Side chain substitutions in a minibinder against HosA

The starting design is an 85-residue helical minibinder that lays its second and third helices against the transcriptional regulator HosA, from Pseudomonadota. All structures and binding effects described here are computed predictions, and none has been measured.

Target sequence: MNRTLANTFFHLIRELLQDHSSQWQKSLPELSKQQYSILATVSETPGIEQVELMEAAISSKAALAELLSRMEGKGLLKREAGEQDKRRRFIYLTPAGQALFEASRPIADVIDNRYLERVNKEQYESALFALQTMVGKK

Starting binder sequence: SGNSPSVIAELERKAREALKELVKLLKQAKVDPEVVKAFESALKTYIEAAKPAGAADLRRALRLTRKYVRRFRAERRRQRAARGE

Computed backbone of the complex, before any changes:
């Protein structure tokens, strides 16, 4: 691998993420990207098991448990014990959590689209596939 | 037309009034203050983004905000009924 190409690629990824985070902070200062990802994932899959949210949160097990506890304490979600195995936790949004997700989603989409509109469909699909492969999902 | 300055101003006024009502309802329901602030910031940002886009986008912002006003009024009614109030 050419050292110049590797430096350019990951440098650009870092620059993109930092810029995206700056735009996020300007538009949704009261809701972190991590919190939004949890709300979005639980909205799509109500009753998802807590361990399955580690990927969405990009988080360790312990850090995720703490984050979910804080979100539950704020009334955004509920954690329910499993019927068959009380040690398992299943996550549901409260009405407030669902509503906050729905209020935030159009803004999150606008932020994402600022970058996505700069590429065509083929470029987007190729980049997405490459990223999925690199992180081990494809 | 539908995008005259007076129509834009009136739609913005209505959207901001609906937002004030939503904030009041969330506080009355004792929603966590940080969550209330997150709602306010998100919807305020949406109204601001919709304003230069025109009347159609402001109508969408107004509908969204009013949807949540209705939702939290209904939720408060259910909570009060469940407590026997």
């Amino acid at each position: 691998m050419n050292r110049t190409l590797a430096n350019t690629f990951f440098h650009l990824i870092r620059e993109l993420l930092q810029d995206h985070s700056s735009q996020w902070q300007k538009s949704l200062p009261e809701l972190s990207k991590q919190q939004y990802s949890i709300l979005a994932t639980v909205s799509e899959t109500p009753g998802i098991e807590q361990v399955e949210l580690m990927e969405a949160a990009i988080s360790s097990k312990a850090a995720l448990a703490e984050l979910l506890s804080r979100m539950e304490g704020k009334g955004l979600l509920k954690r329910e014990a499993g019927e068959q195995d009380k040690r398992r936790r299943f996550i549901y949004l409260t009405p407030a959590g669902q509503a906050l997700f729905e209020a935030s989603r159009p803004i999150a989409d606008v932020i994402d689209n600022r970058y996505l509109e700069r590429v065509n469909k083929e470029q987007y699909e190729s980049a997405l596939f490459a990223l999925q492969t690199m992180v081990g999902k494809k | 037309s539908g995008n005259s300055p007076s129509v834009i101003a009136e739609l913005e006024r209505k959207a901001r009034e609906a937002l004030k009502e939503l904030v009041k309802l969330l506080k009355q329901a004792k929603v966590d203050p940080e969550v209330v602030k997150a709602f306010e910031s998100a919807l305020k940002t949406y109204i601001e983004a919709a304003k230069p886009a025109g009347a159609a986008d402001l109508r969408r912002a107004l509908r969204l905000t009013r949807k949540y006003v209705r939702r939290f009024r209904a939720e408060r009614r259910r909570q009060r009924a469940a407590r026997g109030e």

In binder helix 2, V35, A38, F39, A42, L43, T45 and Y46 follow a largely nonpolar strip of the target that includes L76, A99, L100, A103, P106 and I107. At its polar edge, binder D32 and E34 meet target K74, and binder K37 meets target E30. From helix 3, Y68 and F72 cover target A96 and A99, while K67, Y68 and R71 make polar contacts with target E102. Each mutant is compared with the reference, the best design up to that point.

The first mutant changes L to F at position 43 of the binder, and computed binding goes up. Both side chains rest on target A103 from helix 2. Alanine's small methyl group leaves space around it, which a broad ring may fill better. Shifts elsewhere could also contribute: binder V31, L64 and Y68 gain contacts with target A96, E102 and Q98, respectively, while binder F72 loses target A99. F43 is carried forward.

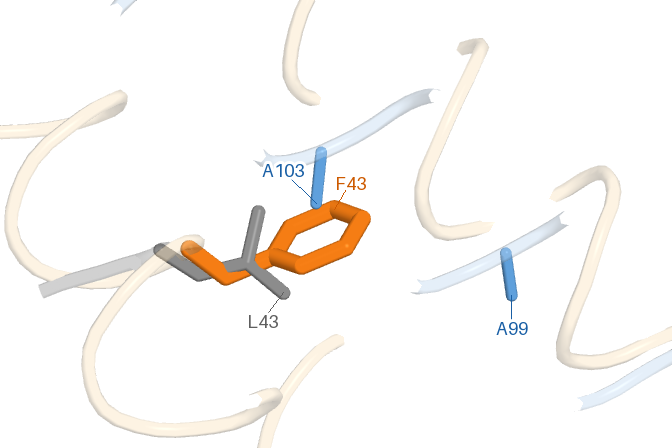
L to F at position 43 near target A99 and A103, with the old side chain gray, the new one orange and target residues blue. Dashes in these pictures mark polar contacts in a single prediction; the text follows the consensus of the predictions, so the two can differ.

With A to Y at position 38, the binder is predicted to bind more weakly. This helix 2 alanine sits against target E30 and L100. Tyrosine keeps both contacts and adds a hydrogen bond to the E30 backbone, but fitting so large a ring here may cost more than the bond returns. A38 stays.

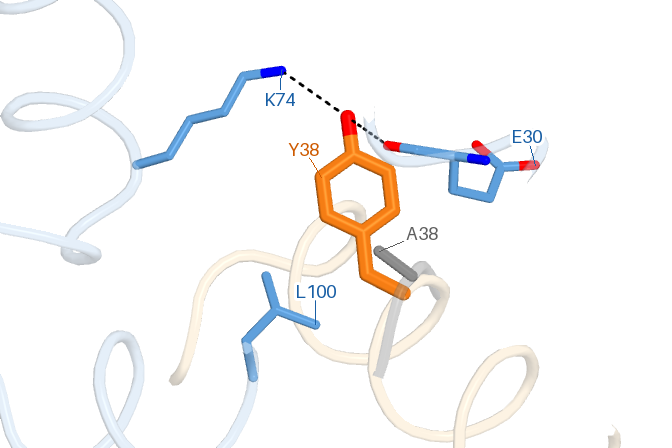
A to Y at position 38, with target E30, K74 and L100.

Changing R to I at position 71 is expected to enhance affinity. Although this helix 3 arginine pairs with target E102 in the starting model, in the reference it lies against target P95. Isoleucine only grazes that proline, so direct contacts do not explain the gain. The reference now carries F43 and I71.

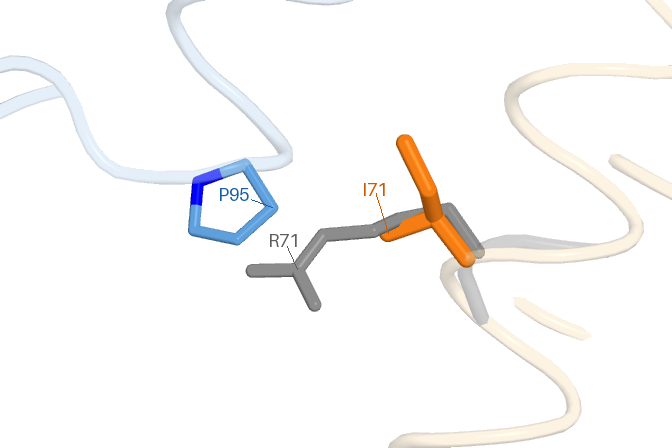
R to I at position 71, beside target P95.

A double mutant, T to V at position 45 and Y to V at position 46, comes out behind in the prediction. Both helix 2 positions still touch target I107, but position 46 no longer reaches target P106. Losing a ring against proline is a plausible cost, although the effects of the two substitutions cannot be separated. Neither is kept.

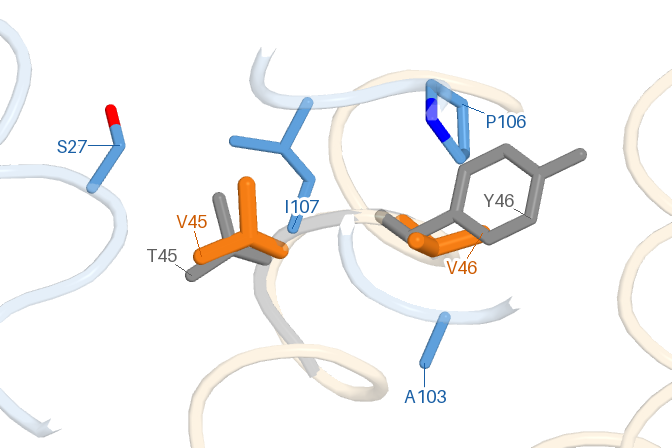
T to V at position 45 and Y to V at position 46, with target S27, A103, P106 and I107.

After D to M at position 32, computed binding goes down. This loop residue lies against target K74 in either form, and binder E34 gains a packing contact with the same lysine. Methionine removes a negative charge beside a positive one, which may account for the loss. The reference keeps D32.

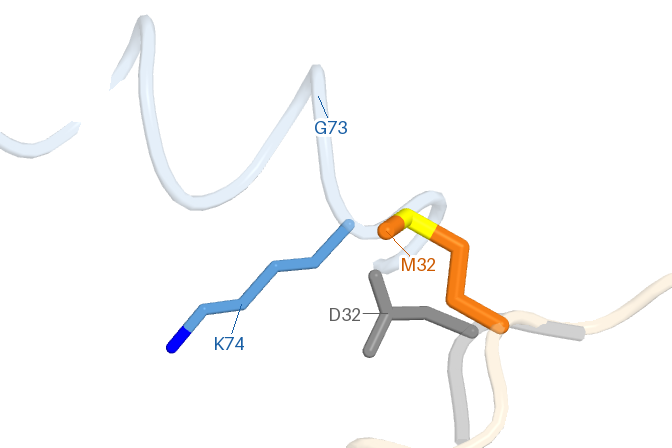
D to M at position 32, near target G73 and K74.

The mutant with F to W at position 39 is less likely to bind, by the model. From the middle of helix 2, tryptophan retains phenylalanine's contacts with target A99 and L100 and adds a hydrogen bond to the backbone of target A96. The larger ring system may be awkward so close to the target helix, and it is not adopted.

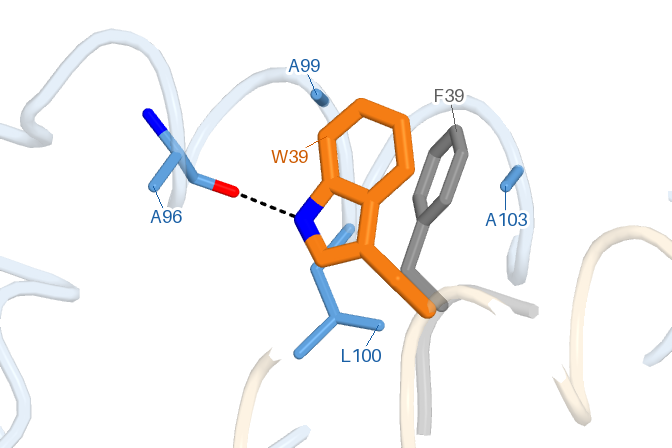
F to W at position 39, with target A96, A99, L100 and A103.

Substituting Y to F at position 46 leaves computed binding about the same. The ring stays on target P106, though its contact with target I107 drops away. This suggests that the hydroxyl is dispensable, and it fits the idea that covering the proline is what counts here. Y46 remains in the reference.

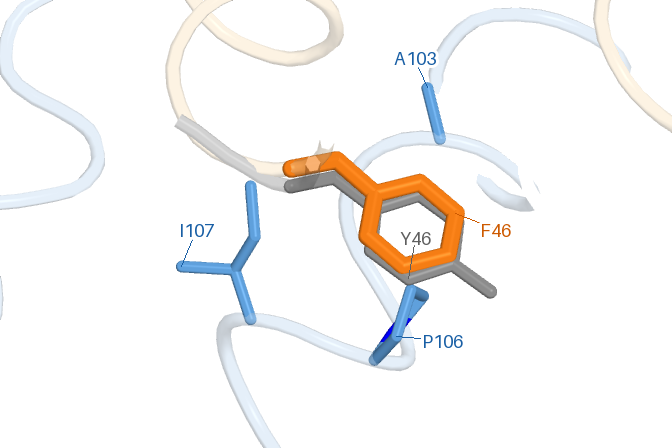
Y to F at position 46, with target A103, P106 and I107.

The substitution D to E at position 32 is expected to reduce affinity. Glutamate keeps both the negative charge and the contact with target K74, so charge alone cannot explain the preference for aspartate. Since methionine and glutamate are both longer, the short side chain may simply suit this loop's geometry. D32 is retained.

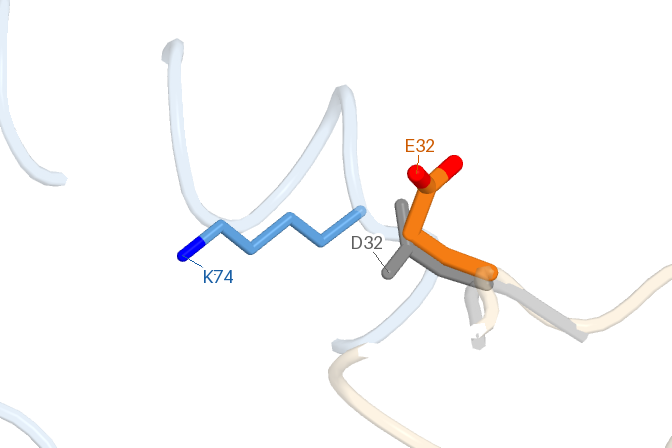
D to E at position 32, beside target K74.

Combining S to V at position 41 with L to S at position 64 gives a design predicted to bind more weakly. In helix 2, S41 only brushes target P29 and E30, whereas valine settles onto P29. In helix 3, L64 leans on target E102, and serine has no stable contact. That loss may outweigh the new packing, but neither substitution is tested alone, and both are dropped.

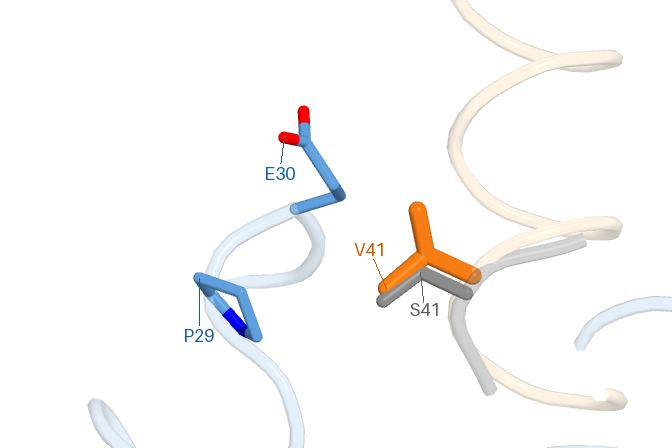
S to V at position 41, with target P29 and E30.

When F to R at position 39 accompanies F to Q at position 72, computed binding goes down sharply. In the reference, F39 covers target A99 and L100, and F72 covers target P95 and A96. The mutant cannot be placed reliably on the target, so its contacts are unknown. Charged and polar groups probably suit this nonpolar patch poorly, though the share of each is unclear. The reference is unchanged.

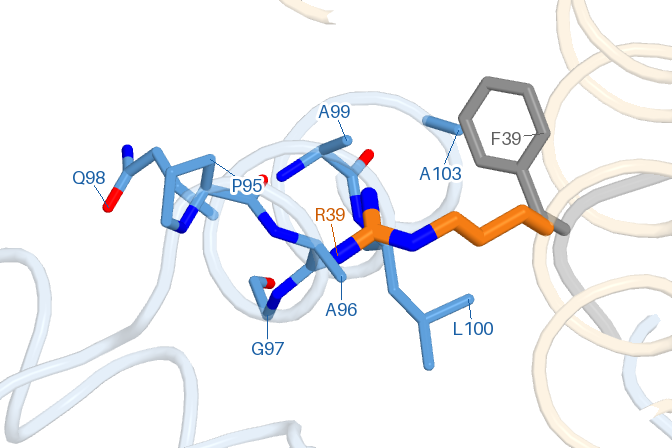
F to R at position 39, with the mutant laid onto the reference pose near target A96, A99, L100 and A103.

With I to L at position 71, the design comes out behind in the prediction. Leucine rests on target P95, which isoleucine hardly reaches. Arginine also touches P95 and also trails isoleucine, so more contact with this proline brings no evident benefit. The contacts leave the preference unexplained, and I71 stays.

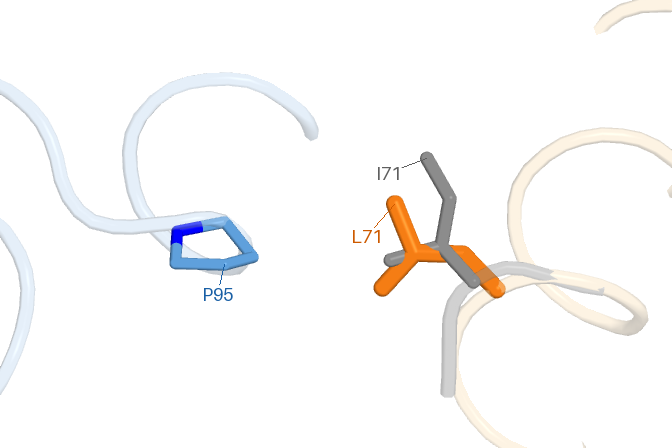
I to L at position 71, next to target P95.

A mutant pairing E to S at position 34 with D to E at position 57 is predicted to bind more tightly. In helix 2, position 34 gives up a salt bridge with target K74 and now only skims it. In helix 3, E57 just reaches target P106, where aspartate has no lasting target contact. Binder T45 also recovers a hydrogen bond to the backbone of target S27, present in the starting model. Exposed salt bridges often contribute little, and the binder may settle better without this one, but neither substitution can be credited alone. Both join the reference.

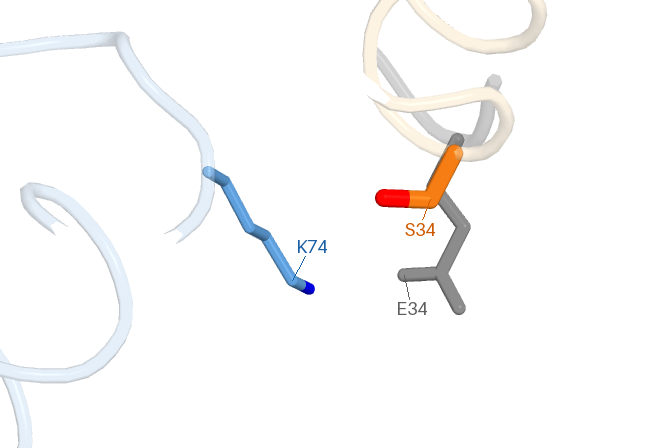
E to S at position 34, beside target K74.

Changing F to W at position 72 makes the design far less likely to bind, by the model. Tryptophan sits on target P95 and A96 just as phenylalanine does, but binder Y68, one turn away on helix 3, loses its contact with target Q98. The extra bulk may disturb how this part of the helix lies on the target. F72 is kept.

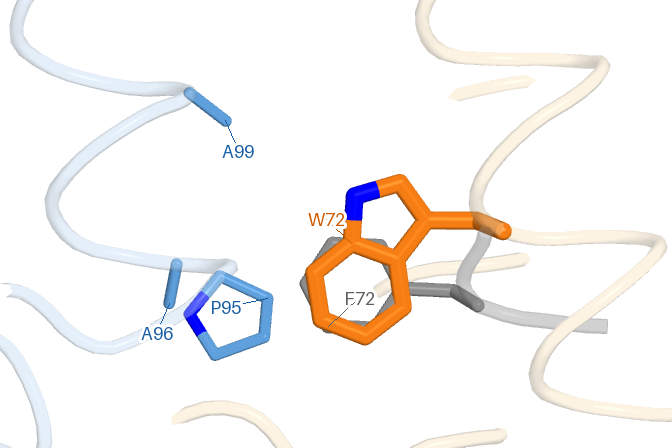
F to W at position 72, with target P95, A96 and A99.

The substitution Y to D at position 68 is expected to reduce affinity greatly. Tyrosine spreads across target Q98, A99 and E102 and forms a hydrogen bond to E102. Aspartate gives up all of this and puts a negative charge near that glutamate, where repulsion probably adds to the cost. Binder T45 also loses its hydrogen bond to target S27, and binder L64 its contact with E102. The mutant is set aside.

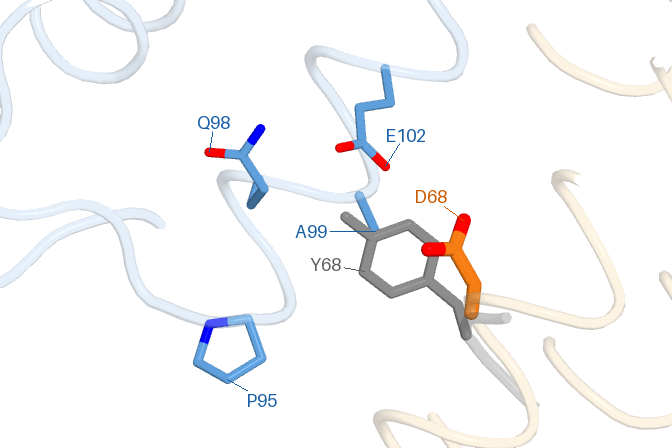
Y to D at position 68, with target P95, Q98, A99 and E102.

For Y to S at position 68, computed binding goes down. Serine replaces tyrosine's broad contact with a faint touch on target A99, and binder F72 slips off target P95. The milder loss with a neutral side chain suggests that aspartate pays twice, once for removing tyrosine and again for its charge. Y68 stays.

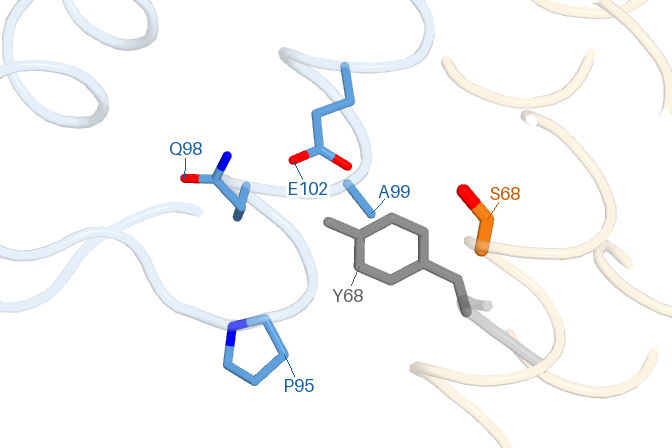
Y to S at position 68, near target P95, Q98, A99 and E102.

Together, V to W at position 35 and A to Y at position 42 come out far behind in the prediction. In helix 2, V35 touches target K74 and L76, and tryptophan extends this to target E30, L31 and L100. Tyrosine presses on target L28, L100, A103, S104 and I107, which alanine only brushes, and forms hydrogen bonds with E30 and L31. Meanwhile, binder K37 loses its packing and salt bridge with E30, and binder A38 loses L100. One or both large rings may wedge their neighbours away, so a longer list of contacts need not mean a better fit. Neither is kept.

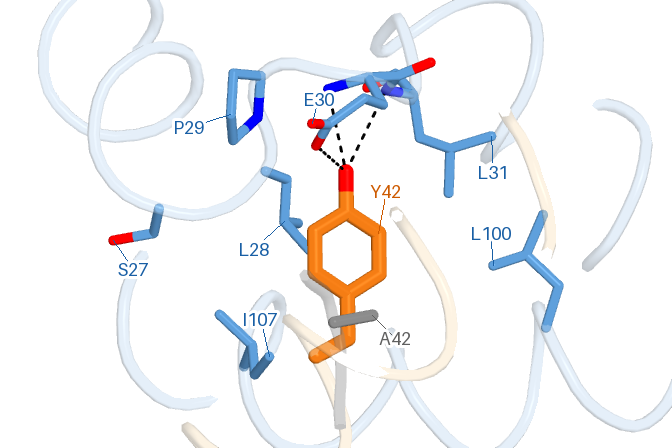
A to Y at position 42, with target residues including L28, E30, L31, L100 and I107.

With F to I at position 39, the binder is predicted to bind much more tightly. In the current reference, phenylalanine touches target A96, A99 and L100, and isoleucine keeps only A96 and L100. A more compact nonpolar side chain may let the helices fit together better, which agrees with the setback for tryptophan here. I39 enters the reference.

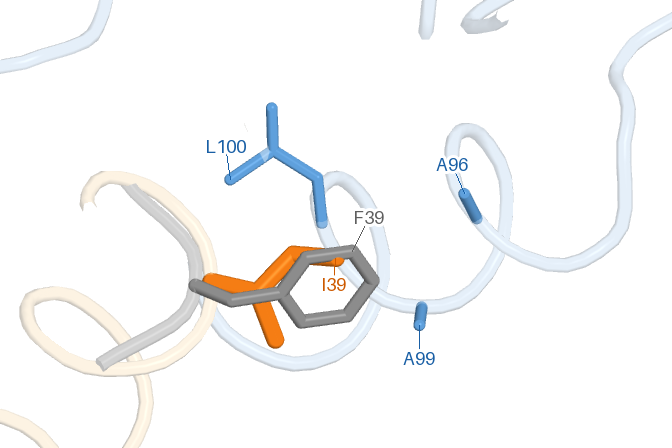
F to I at position 39, with target A96, A99 and L100.

Making K to R at position 37 along with I to L at position 39 leaves predicted affinity essentially unchanged. Arginine loses lysine's salt bridge with target E30 and scarcely meets that residue. Leucine keeps target L100 and trades A96 for A99, while binder L64 gains a contact with target A103. Leucine appears tolerated, although opposing effects of the two substitutions could be cancelling. The reference keeps K37 and I39.

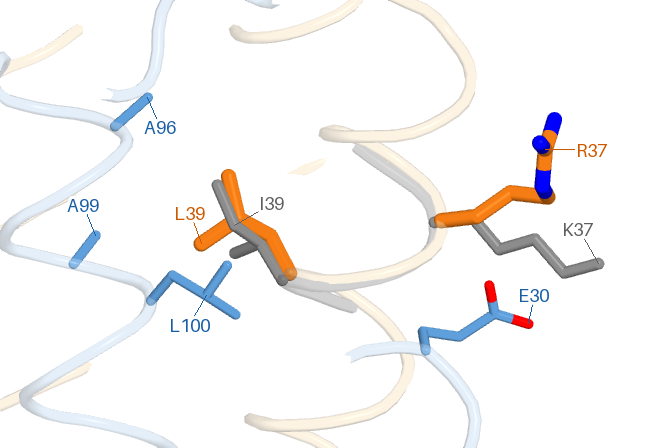
K to R at position 37 and I to L at position 39, with target E30, A96, A99 and L100.

The best design overall carries E to S at position 34, F to I at position 39, L to F at position 43, D to E at position 57 and R to I at position 71. It comes out far ahead of the starting design in the prediction, and its interface is modelled with confidence.

Final binder sequence: SGNSPSVIAELERKAREALKELVKLLKQAKVDPSVVKAIESAFKTYIEAAKPAGAAELRRALRLTRKYVRIFRAERRRQRAARGE

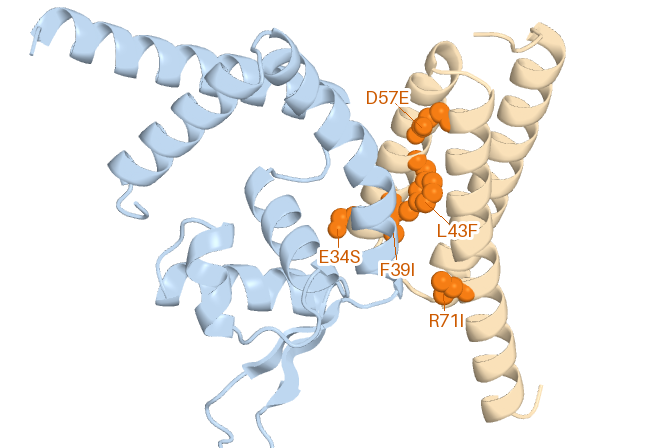
The whole final complex, with the target pale blue, the binder pale orange and side chains that differ from the start as orange spheres.

Against HosA, the predictions favor a nonpolar binder face whose side chains are sized to the target surface from P95 to I107. On helix 2, that means isoleucine, or perhaps leucine, at position 39 against target L100, phenylalanine at 43 over target A103, and an aromatic ring at 46 on target P106, with small residues at 35, 38 and 42. On helix 3, they favor phenylalanine at 72 on target P95 and A96, and tyrosine at 68, which combines packing with a hydrogen bond to target E102. Isoleucine at 71 and the pair S34 and E57 are also preferred, despite having little direct contact.

Around this core, the favored design keeps D32 beside target K74, salt bridges from K37 to target E30 and from K67 to target E102, and a hydrogen bond from T45 to the backbone of target S27. The predictions argue against a negative charge at binder position 68, against making 39 and 72 polar together, and against oversized rings at 38, 39, 72 or the pair 35 and 42, even where those rings add contacts or hydrogen bonds.